Biochemist: The target is the sporulation protein YabP from Halobacteroidaceae: MEDNKEQKLTLSNREYLELTGVTEVINFTEDAILLESNLGNLTISGENLHVKHLDLENSQLVVTGYVTELKYNQEGKAENFIKRLFK

The starting binder is a nanobody: QVQLVESGGGSVQAGGSLRLSCAASGNTFILLAMGWFRQGPGKEREGVASILTYSGSTYYTDSVKGRFTISQDNAKNTIYLQMNSLKPEDTAMYFCAGSSSARPGQLAPEEYQYWGRGTQVTVSS

Modelled complex:
Amino acid sequence: MEDNKEQKLTLSNREYLELTGVTEVINFTEDAILLESNLGNLTISGENLHVKHLDLENSQLVVTGYVTELKYNQEGKAENFIKRLFK
Amino acid sequence: QVQLVESGGGSVQAGGSLRLSCAASGNTFILLAMGWFRQGPGKEREGVASILTYSGSTYYTDSVKGRFTISQDNAKNTIYLQMNSLKPEDTAMYFCAGSSSARPGQLAPEEYQYWGRGTQVTVSS
Repeated sequence: MEDNKEQKLTLSNREYLELTGVTEVINFTEDAILLESNLGNLTISGENLHVKHLDLENSQLVVTGYVTELKYNQEGKAENFIKRLFK
Repeated sequence: QVQLVESGGGSVQAGGSLRLSCAASGNTFILLAMGWFRQGPGKEREGVASILTYSGSTYYTDSVKGRFTISQDNAKNTIYLQMNSLKPEDTAMYFCAGSSSARPGQLAPEEYQYWGRGTQVTVSS
């Protein structure tokens, strides 16, 4: 909603993740959460992931569980996979 | 894997009430939204009511506002649809649906990934 809002990500002990700037939860599973954010799409990977708090009006997400990866994904990744071979 | 099972359908006179239940089982932690859809004779499936499981926020299609109430019991992984002041035009197969998206739109069926088998509601004049 606020397109110039800052994003803050805090991961405590790899088991408590606080994130601001979240605009949508695209897909949520115990092993992965795919998010839209003000800084691009974000994938959180882990084990036993649970949403502890979600407030999209204030762009806030709190996740518990064991986090193994935090990745900002590139737009159009599936169609552009072959282009990655250039580098 | 998530399964949704509806119950509570049946026949009722106009002006009556029914309460539908939808029990979710399996990996229910992924359900960020749930809702009720219906398909009447000769009509397309339409959204009736939805609830965001993480906030409790609800949405209703205009034709049921003030008459239907969606609610949830997270301890039982169950949502309900309390249907009051029923009208013959409410006659339909009612489906429970779930979504792993946080905001699956205003009752857009394409935003829901998990579906029950449906329960029939018949309202006679």

Which site are we looking at?

Structural biologist: It comprises the target's strand residues E24 to T29 and H50 to D55, with loop residues E30, L56 and E57. Both chains are numbered sequentially, without an antibody scheme. Every structure and outcome here is a model's prediction, not an experimental result.

Biochemist: Does S101D, in the binder's CDR3, help or hurt?

Structural biologist: The starting nanobody has no reliable placement on the target, so its residues have no assignable partners. The substitution is predicted to hurt. With aspartate the placement stays uncertain, so contacts offer no explanation.

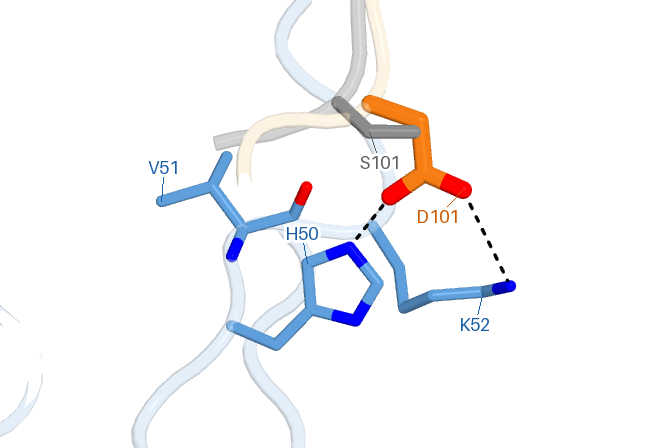
S101D near target H50, V51 and K52, with the old binder laid onto the new pose, the old side chain gray, the new orange and target residues blue. The close-ups each come from a single predicted structure, whose polar contacts are dashed; the description keeps to bonds found in a majority of the models.

Biochemist: How would you characterise binding after A102W, also in CDR3?

Structural biologist: Impaired, by prediction. Tryptophan offers far more surface than alanine, but no definite binding mode emerges.

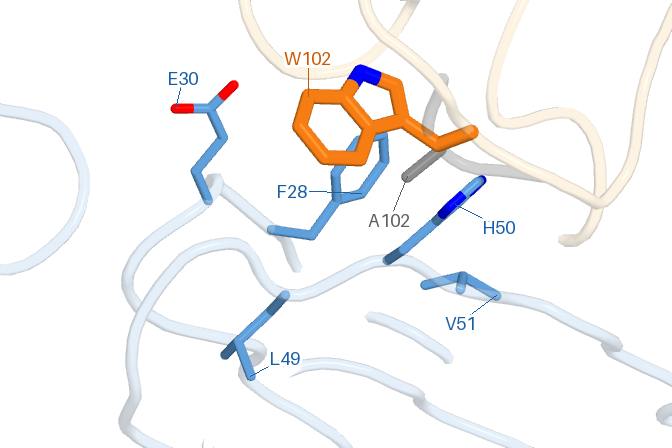
A102W near target F28, E30 and H50, with the old binder laid onto the new pose.

Biochemist: Is it predicted to bind better or worse with S101Q and A102L together?

Structural biologist: Worse, the model suggests. Neither larger side chain has dependable contacts, and their effects cannot be separated.

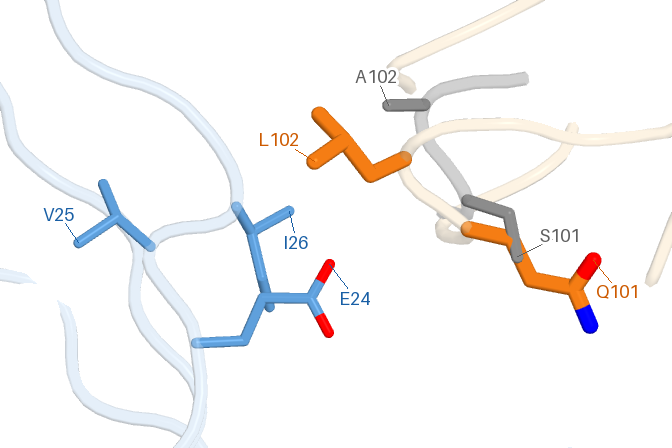
S101Q and A102L near target E24, V25 and I26, overlaid in the new pose.

Biochemist: Does the S101N mutant outperform the starting design?

Structural biologist: No, it is predicted to underperform. A neutral amide leaves the docking as unresolved as aspartate does.

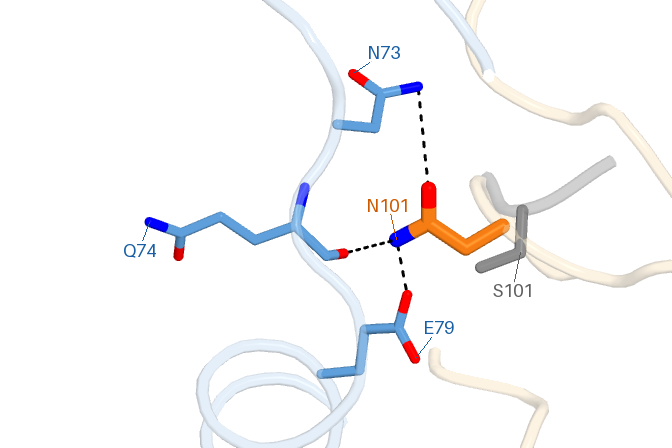
S101N near target N73, Q74 and E79, overlaid in the new pose.

Biochemist: Does R103Y, trading a CDR3 charge for an aromatic ring, leave the modelled affinity intact?

Structural biologist: No, predicted affinity drops. The complex remains too uncertain to say why.

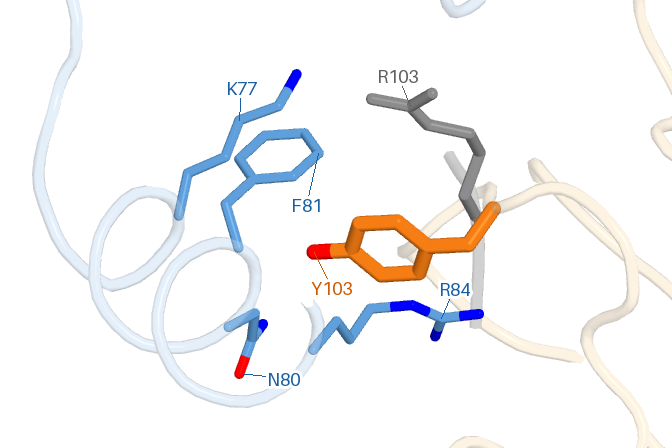
R103Y near target K77, N80, F81 and R84, overlaid in the new pose.

Biochemist: After Y54W in CDR2, is the nanobody predicted to bind more or less avidly?

Structural biologist: Less avidly, as computed. The larger ring brings no settled orientation, and the starting design remains the current lead.

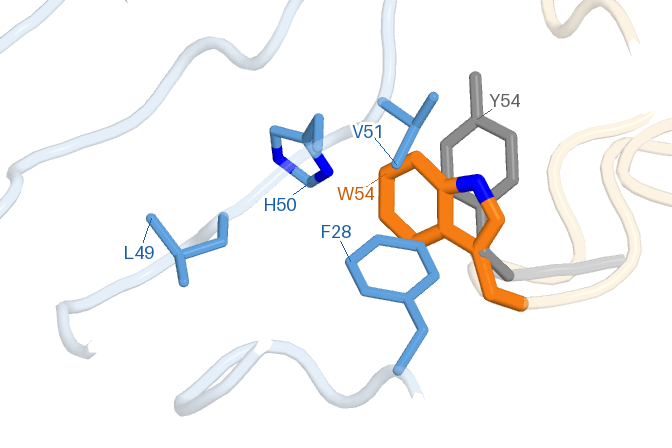
Y54W near target F28, H50 and V51, overlaid in the new pose.

Biochemist: Does F29H, in CDR1, help or hurt?

Structural biologist: F29 has no assignable partners either. The substitution is predicted to help greatly, and this mutant becomes the current lead. The nanobody now docks in a defined way, with H29 against target F28, E30 and H50 and hydrogen bonded to E30. Histidine keeps a flat ring but adds nitrogens that phenylalanine lacks, so its directional bond probably helps fix the orientation.

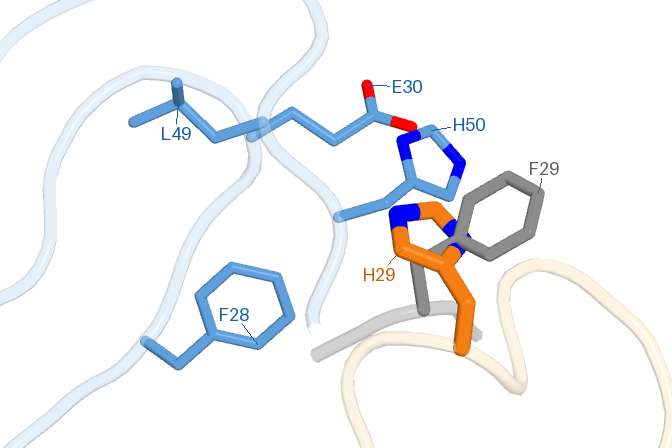
F29H beside target F28, E30, L49 and H50.

Biochemist: On that background, characterise the outcome of Y54H.

Structural biologist: Y54 rests against target V51 and L54. Predicted binding is severely impaired, and the defined docking disappears. The smaller, more polar ring may supply too little hydrophobic contact in this particular background.

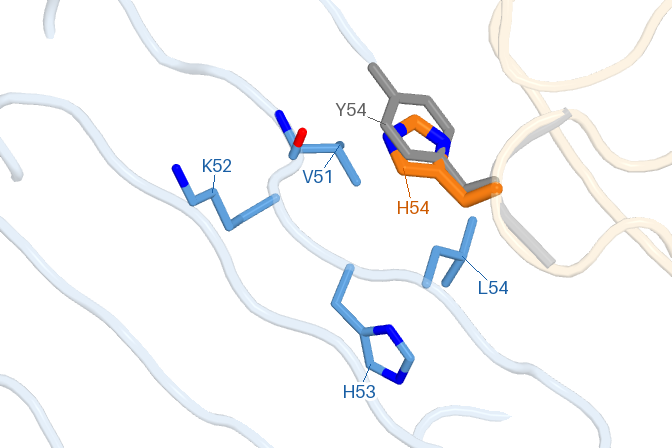
Y54H near target V51 to L54, with the mutant laid onto the earlier pose.

Biochemist: Would predicted binding be better or worse after S57G, in CDR2?

Structural biologist: S57 hydrogen bonds to target E57, and the mutant is expected to bind far worse. Glycine makes no consistent contact, and binder S101 also loses its bond to the backbone of target I26. Removing the hydroxyl and loosening the loop may unsettle the wider interface.

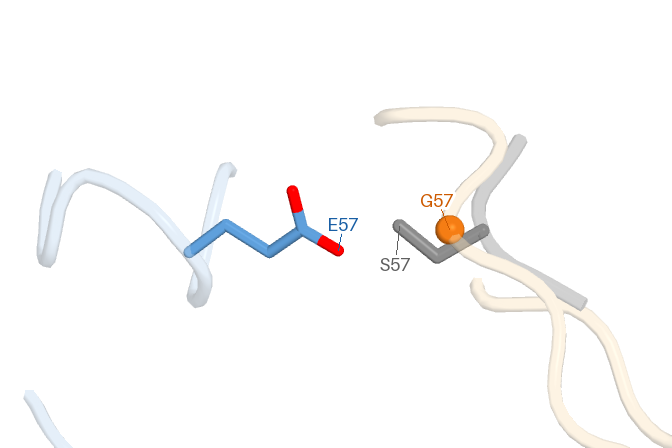
S57G beside target E57.

Biochemist: Does Y54I outperform the current lead?

Structural biologist: This again replaces the tyrosine lying on target V51 and L54, and it underperforms in the prediction. Isoleucine keeps those neighbours and adds target H53, so the contacts alone don't explain the loss. Perhaps a flat ring fits better than a branched chain.

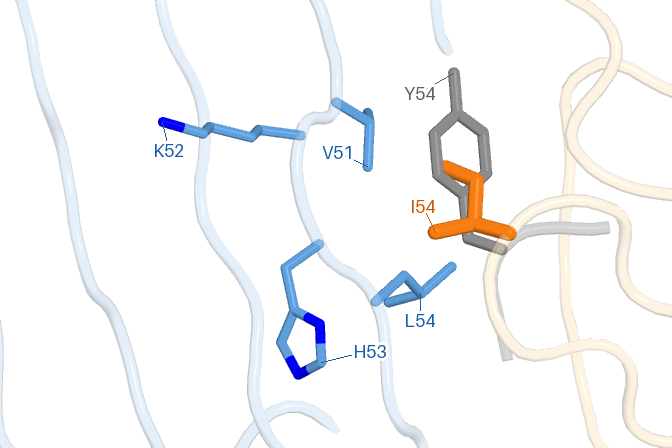
Y54I beside target V51, K52, H53 and L54.

Biochemist: Do S55L in CDR2 and S101T in CDR3 together leave the predicted affinity intact?

Structural biologist: S55 only grazes target L54 and D55, while S101 bonds to the I26 backbone. With both replaced, computed affinity drops. The nanobody sits differently, with L55 on target V25, N27 and F28, and T101 on K52. That arrangement is presumably less favorable, but either substitution could be responsible.

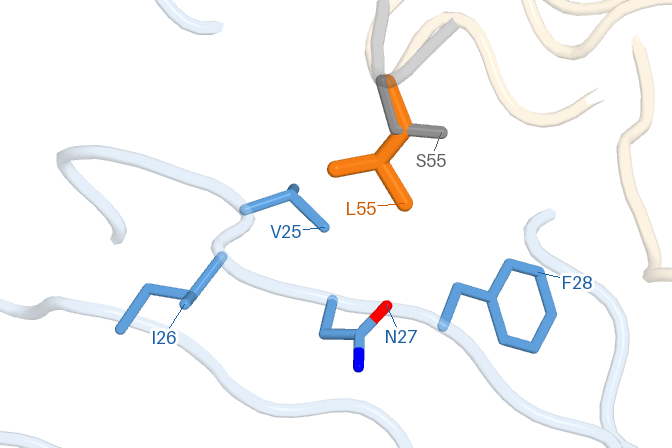
S55L near target V25 to F28, with the old binder laid onto the new pose.

Biochemist: After L32Y in CDR1 and S100R in CDR3, is it expected to bind more or less avidly?

Structural biologist: L32 nestles among target V25, F28 and V51. S100 hydrogen bonds to target N27 and pairs backbone to backbone with F28. The mutant is predicted to bind much less avidly, and it has no trustworthy placement. Either bulkier side chain might crowd this closely fitted region.

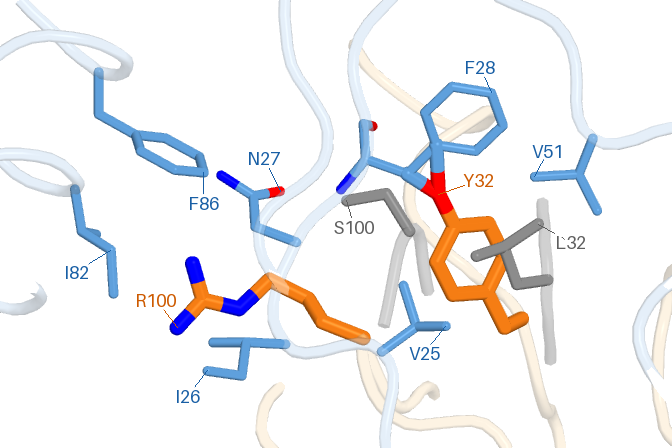
L32Y and S100R with target V25, N27, F28 and V51.

Biochemist: With H29 in place, does S101D help or hurt?

Structural biologist: Here S101 has its hydrogen bond to the backbone of target I26. The substitution hurts badly in the model, and the docking becomes uncertain. Serine can donate a hydrogen bond whereas charged aspartate cannot, and burying that charge may add a penalty.

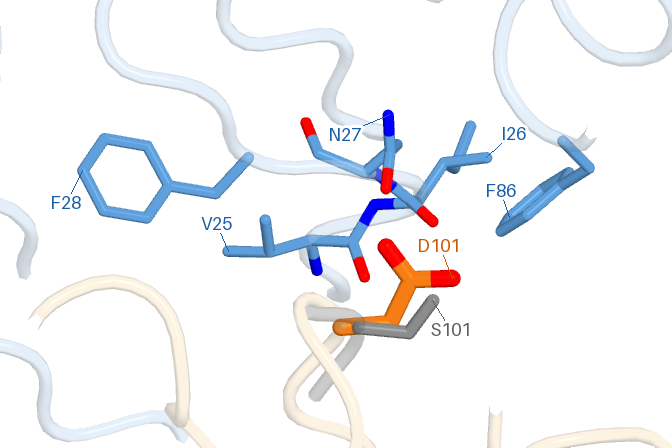
S101D near target V25 to F28, with the mutant laid onto the earlier pose.

Biochemist: Characterise the outcome of P104R, in CDR3.

Structural biologist: P104 just brushes target T23 and L56. Predicted binding improves, so P104R joins F29H in the current lead. R104 lies against target L56 and E57, and binder A102 gains contact with V25. Arginine's long stem and positive tip plausibly suit a leucine beside a glutamate, and removing proline may also let the loop adjust.

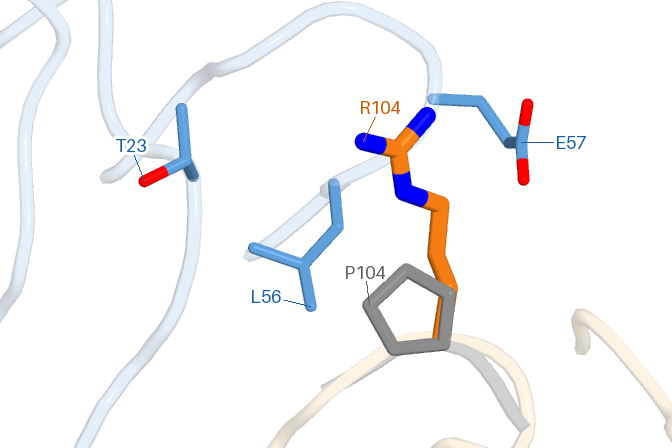
P104R beside target T23, L56 and E57.

Biochemist: Would that design be expected to bind better or worse with Y54H and S100Q together?

Structural biologist: Y54 now hydrogen bonds to the backbone of target V51, besides touching V51 and L54, and S100 still bonds to N27 and the F28 backbone. The prediction is better binding, and both substitutions enter the current lead.

H54 preserves tyrosine's contacts. Q100 keeps the backbone pairing and exchanges the N27 bond for another to the F28 backbone, while binder A102 loses its packing against V25. Neither substitution can take sole credit. Since Y54H alone fares so poorly in the earlier background, histidine's fit probably depends on Q100, R104 or both.

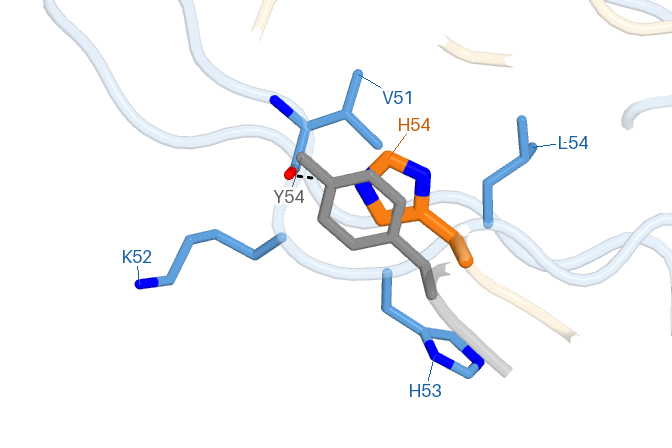
Y54H beside target V51, K52, H53 and L54.

Biochemist: Does the L32N mutant outperform the current lead?

Structural biologist: L32 still sits among target V25, F28 and V51, and the mutant is predicted to underperform by a wide margin. Asparagine scarcely reaches them, and binder H54 loses its bond to the V51 backbone. Binder A102 regains its V25 packing and R104 bonds to the L56 backbone, but these don't compensate. A polar amide is probably a poor match for this hydrophobic patch.

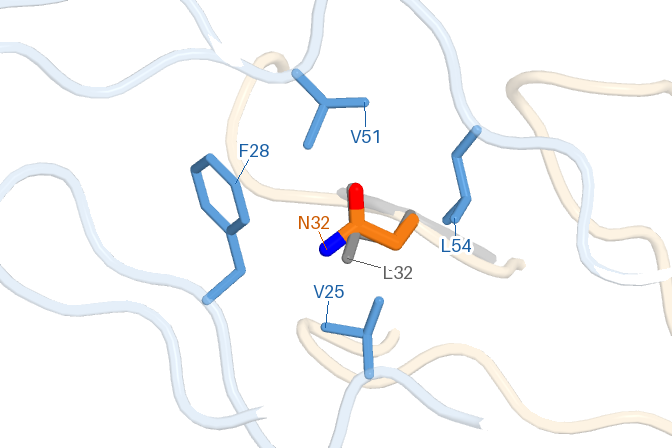
L32N beside target V25, F28, V51 and L54.

Biochemist: Do S55T and S101L together leave the computed affinity intact?

Structural biologist: S55 now leans on target D55, and S101 bonds to the I26 backbone. Predicted affinity drops sharply. T55 keeps the D55 contact, but L101 loses the hydrogen bond and only skims V25 and I26. Again, A102 packing against V25 and an R104 bond to the L56 backbone bring no rescue. Losing serine at 101 is the likelier cause, though this pair doesn't isolate it.

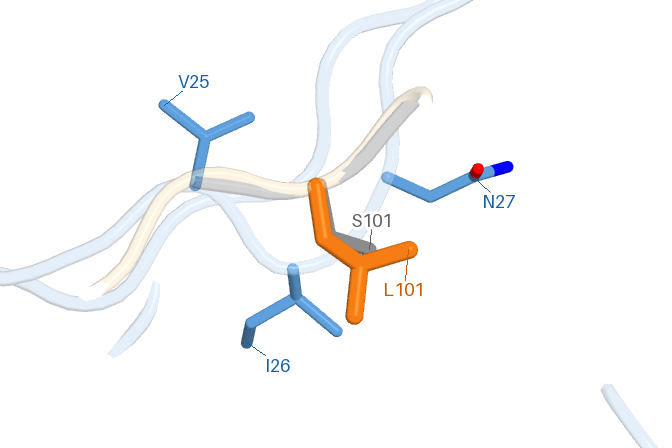
S101L beside target V25, I26 and N27.

Biochemist: Which design is best overall?

Structural biologist: The one carrying F29H, Y54H, S100Q and P104R, which has a confidently modelled interface and is predicted to bind far better than the start: QVQLVESGGGSVQAGGSLRLSCAASGNTHILLAMGWFRQGPGKEREGVASILTHSGSTYYTDSVKGRFTISQDNAKNTIYLQMNSLKPEDTAMYFCAGSQSARRGQLAPEEYQYWGRGTQVTVSS

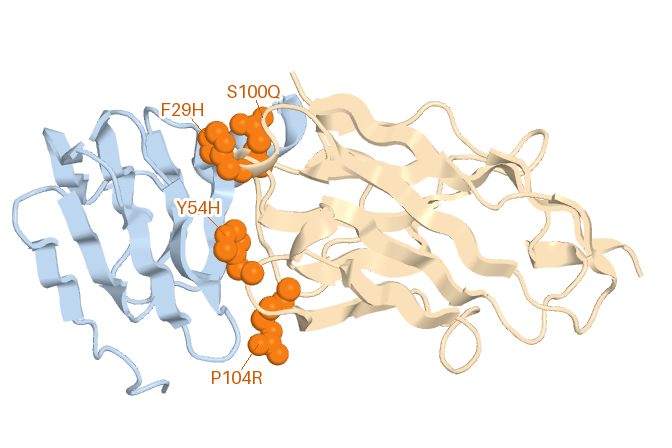
The whole final complex, with the target pale blue, the binder pale orange and side chains that differ from the start as orange spheres.

Biochemist: What does this target want from a binder?

Structural biologist: The predictions favor a hydrophobic centre bordered by well-placed hydrogen bonds. In CDR1, leucine at 32 covers target V25, F28 and V51, I30 adds contact with F28, and a polar ring, histidine, at 29 bonds to E30.

CDR3 grips the backbone of a target strand, with Q100 bonding to F28, S101 to I26 and A102 to V25. Position 101 appears to need a small hydroxyl side chain. Arginines suit the acidic rim, where binder R103 touches target E24, and R104 lies on L56 and forms a salt bridge with E57.

In CDR2, L52 meets target L56 and S55 meets D55. Position 54 favors a ring that can cover target V51 and L54 and bond to the V51 backbone: tyrosine, or histidine when accompanied by Q100 and R104.

The predictions argue against a polar amide at 32, isoleucine at 54, charge or bulk at 101, and the bulky pairing of Y32 with R100. They also disfavor glycine at 57, even though S57 is not among the final design's main contacts.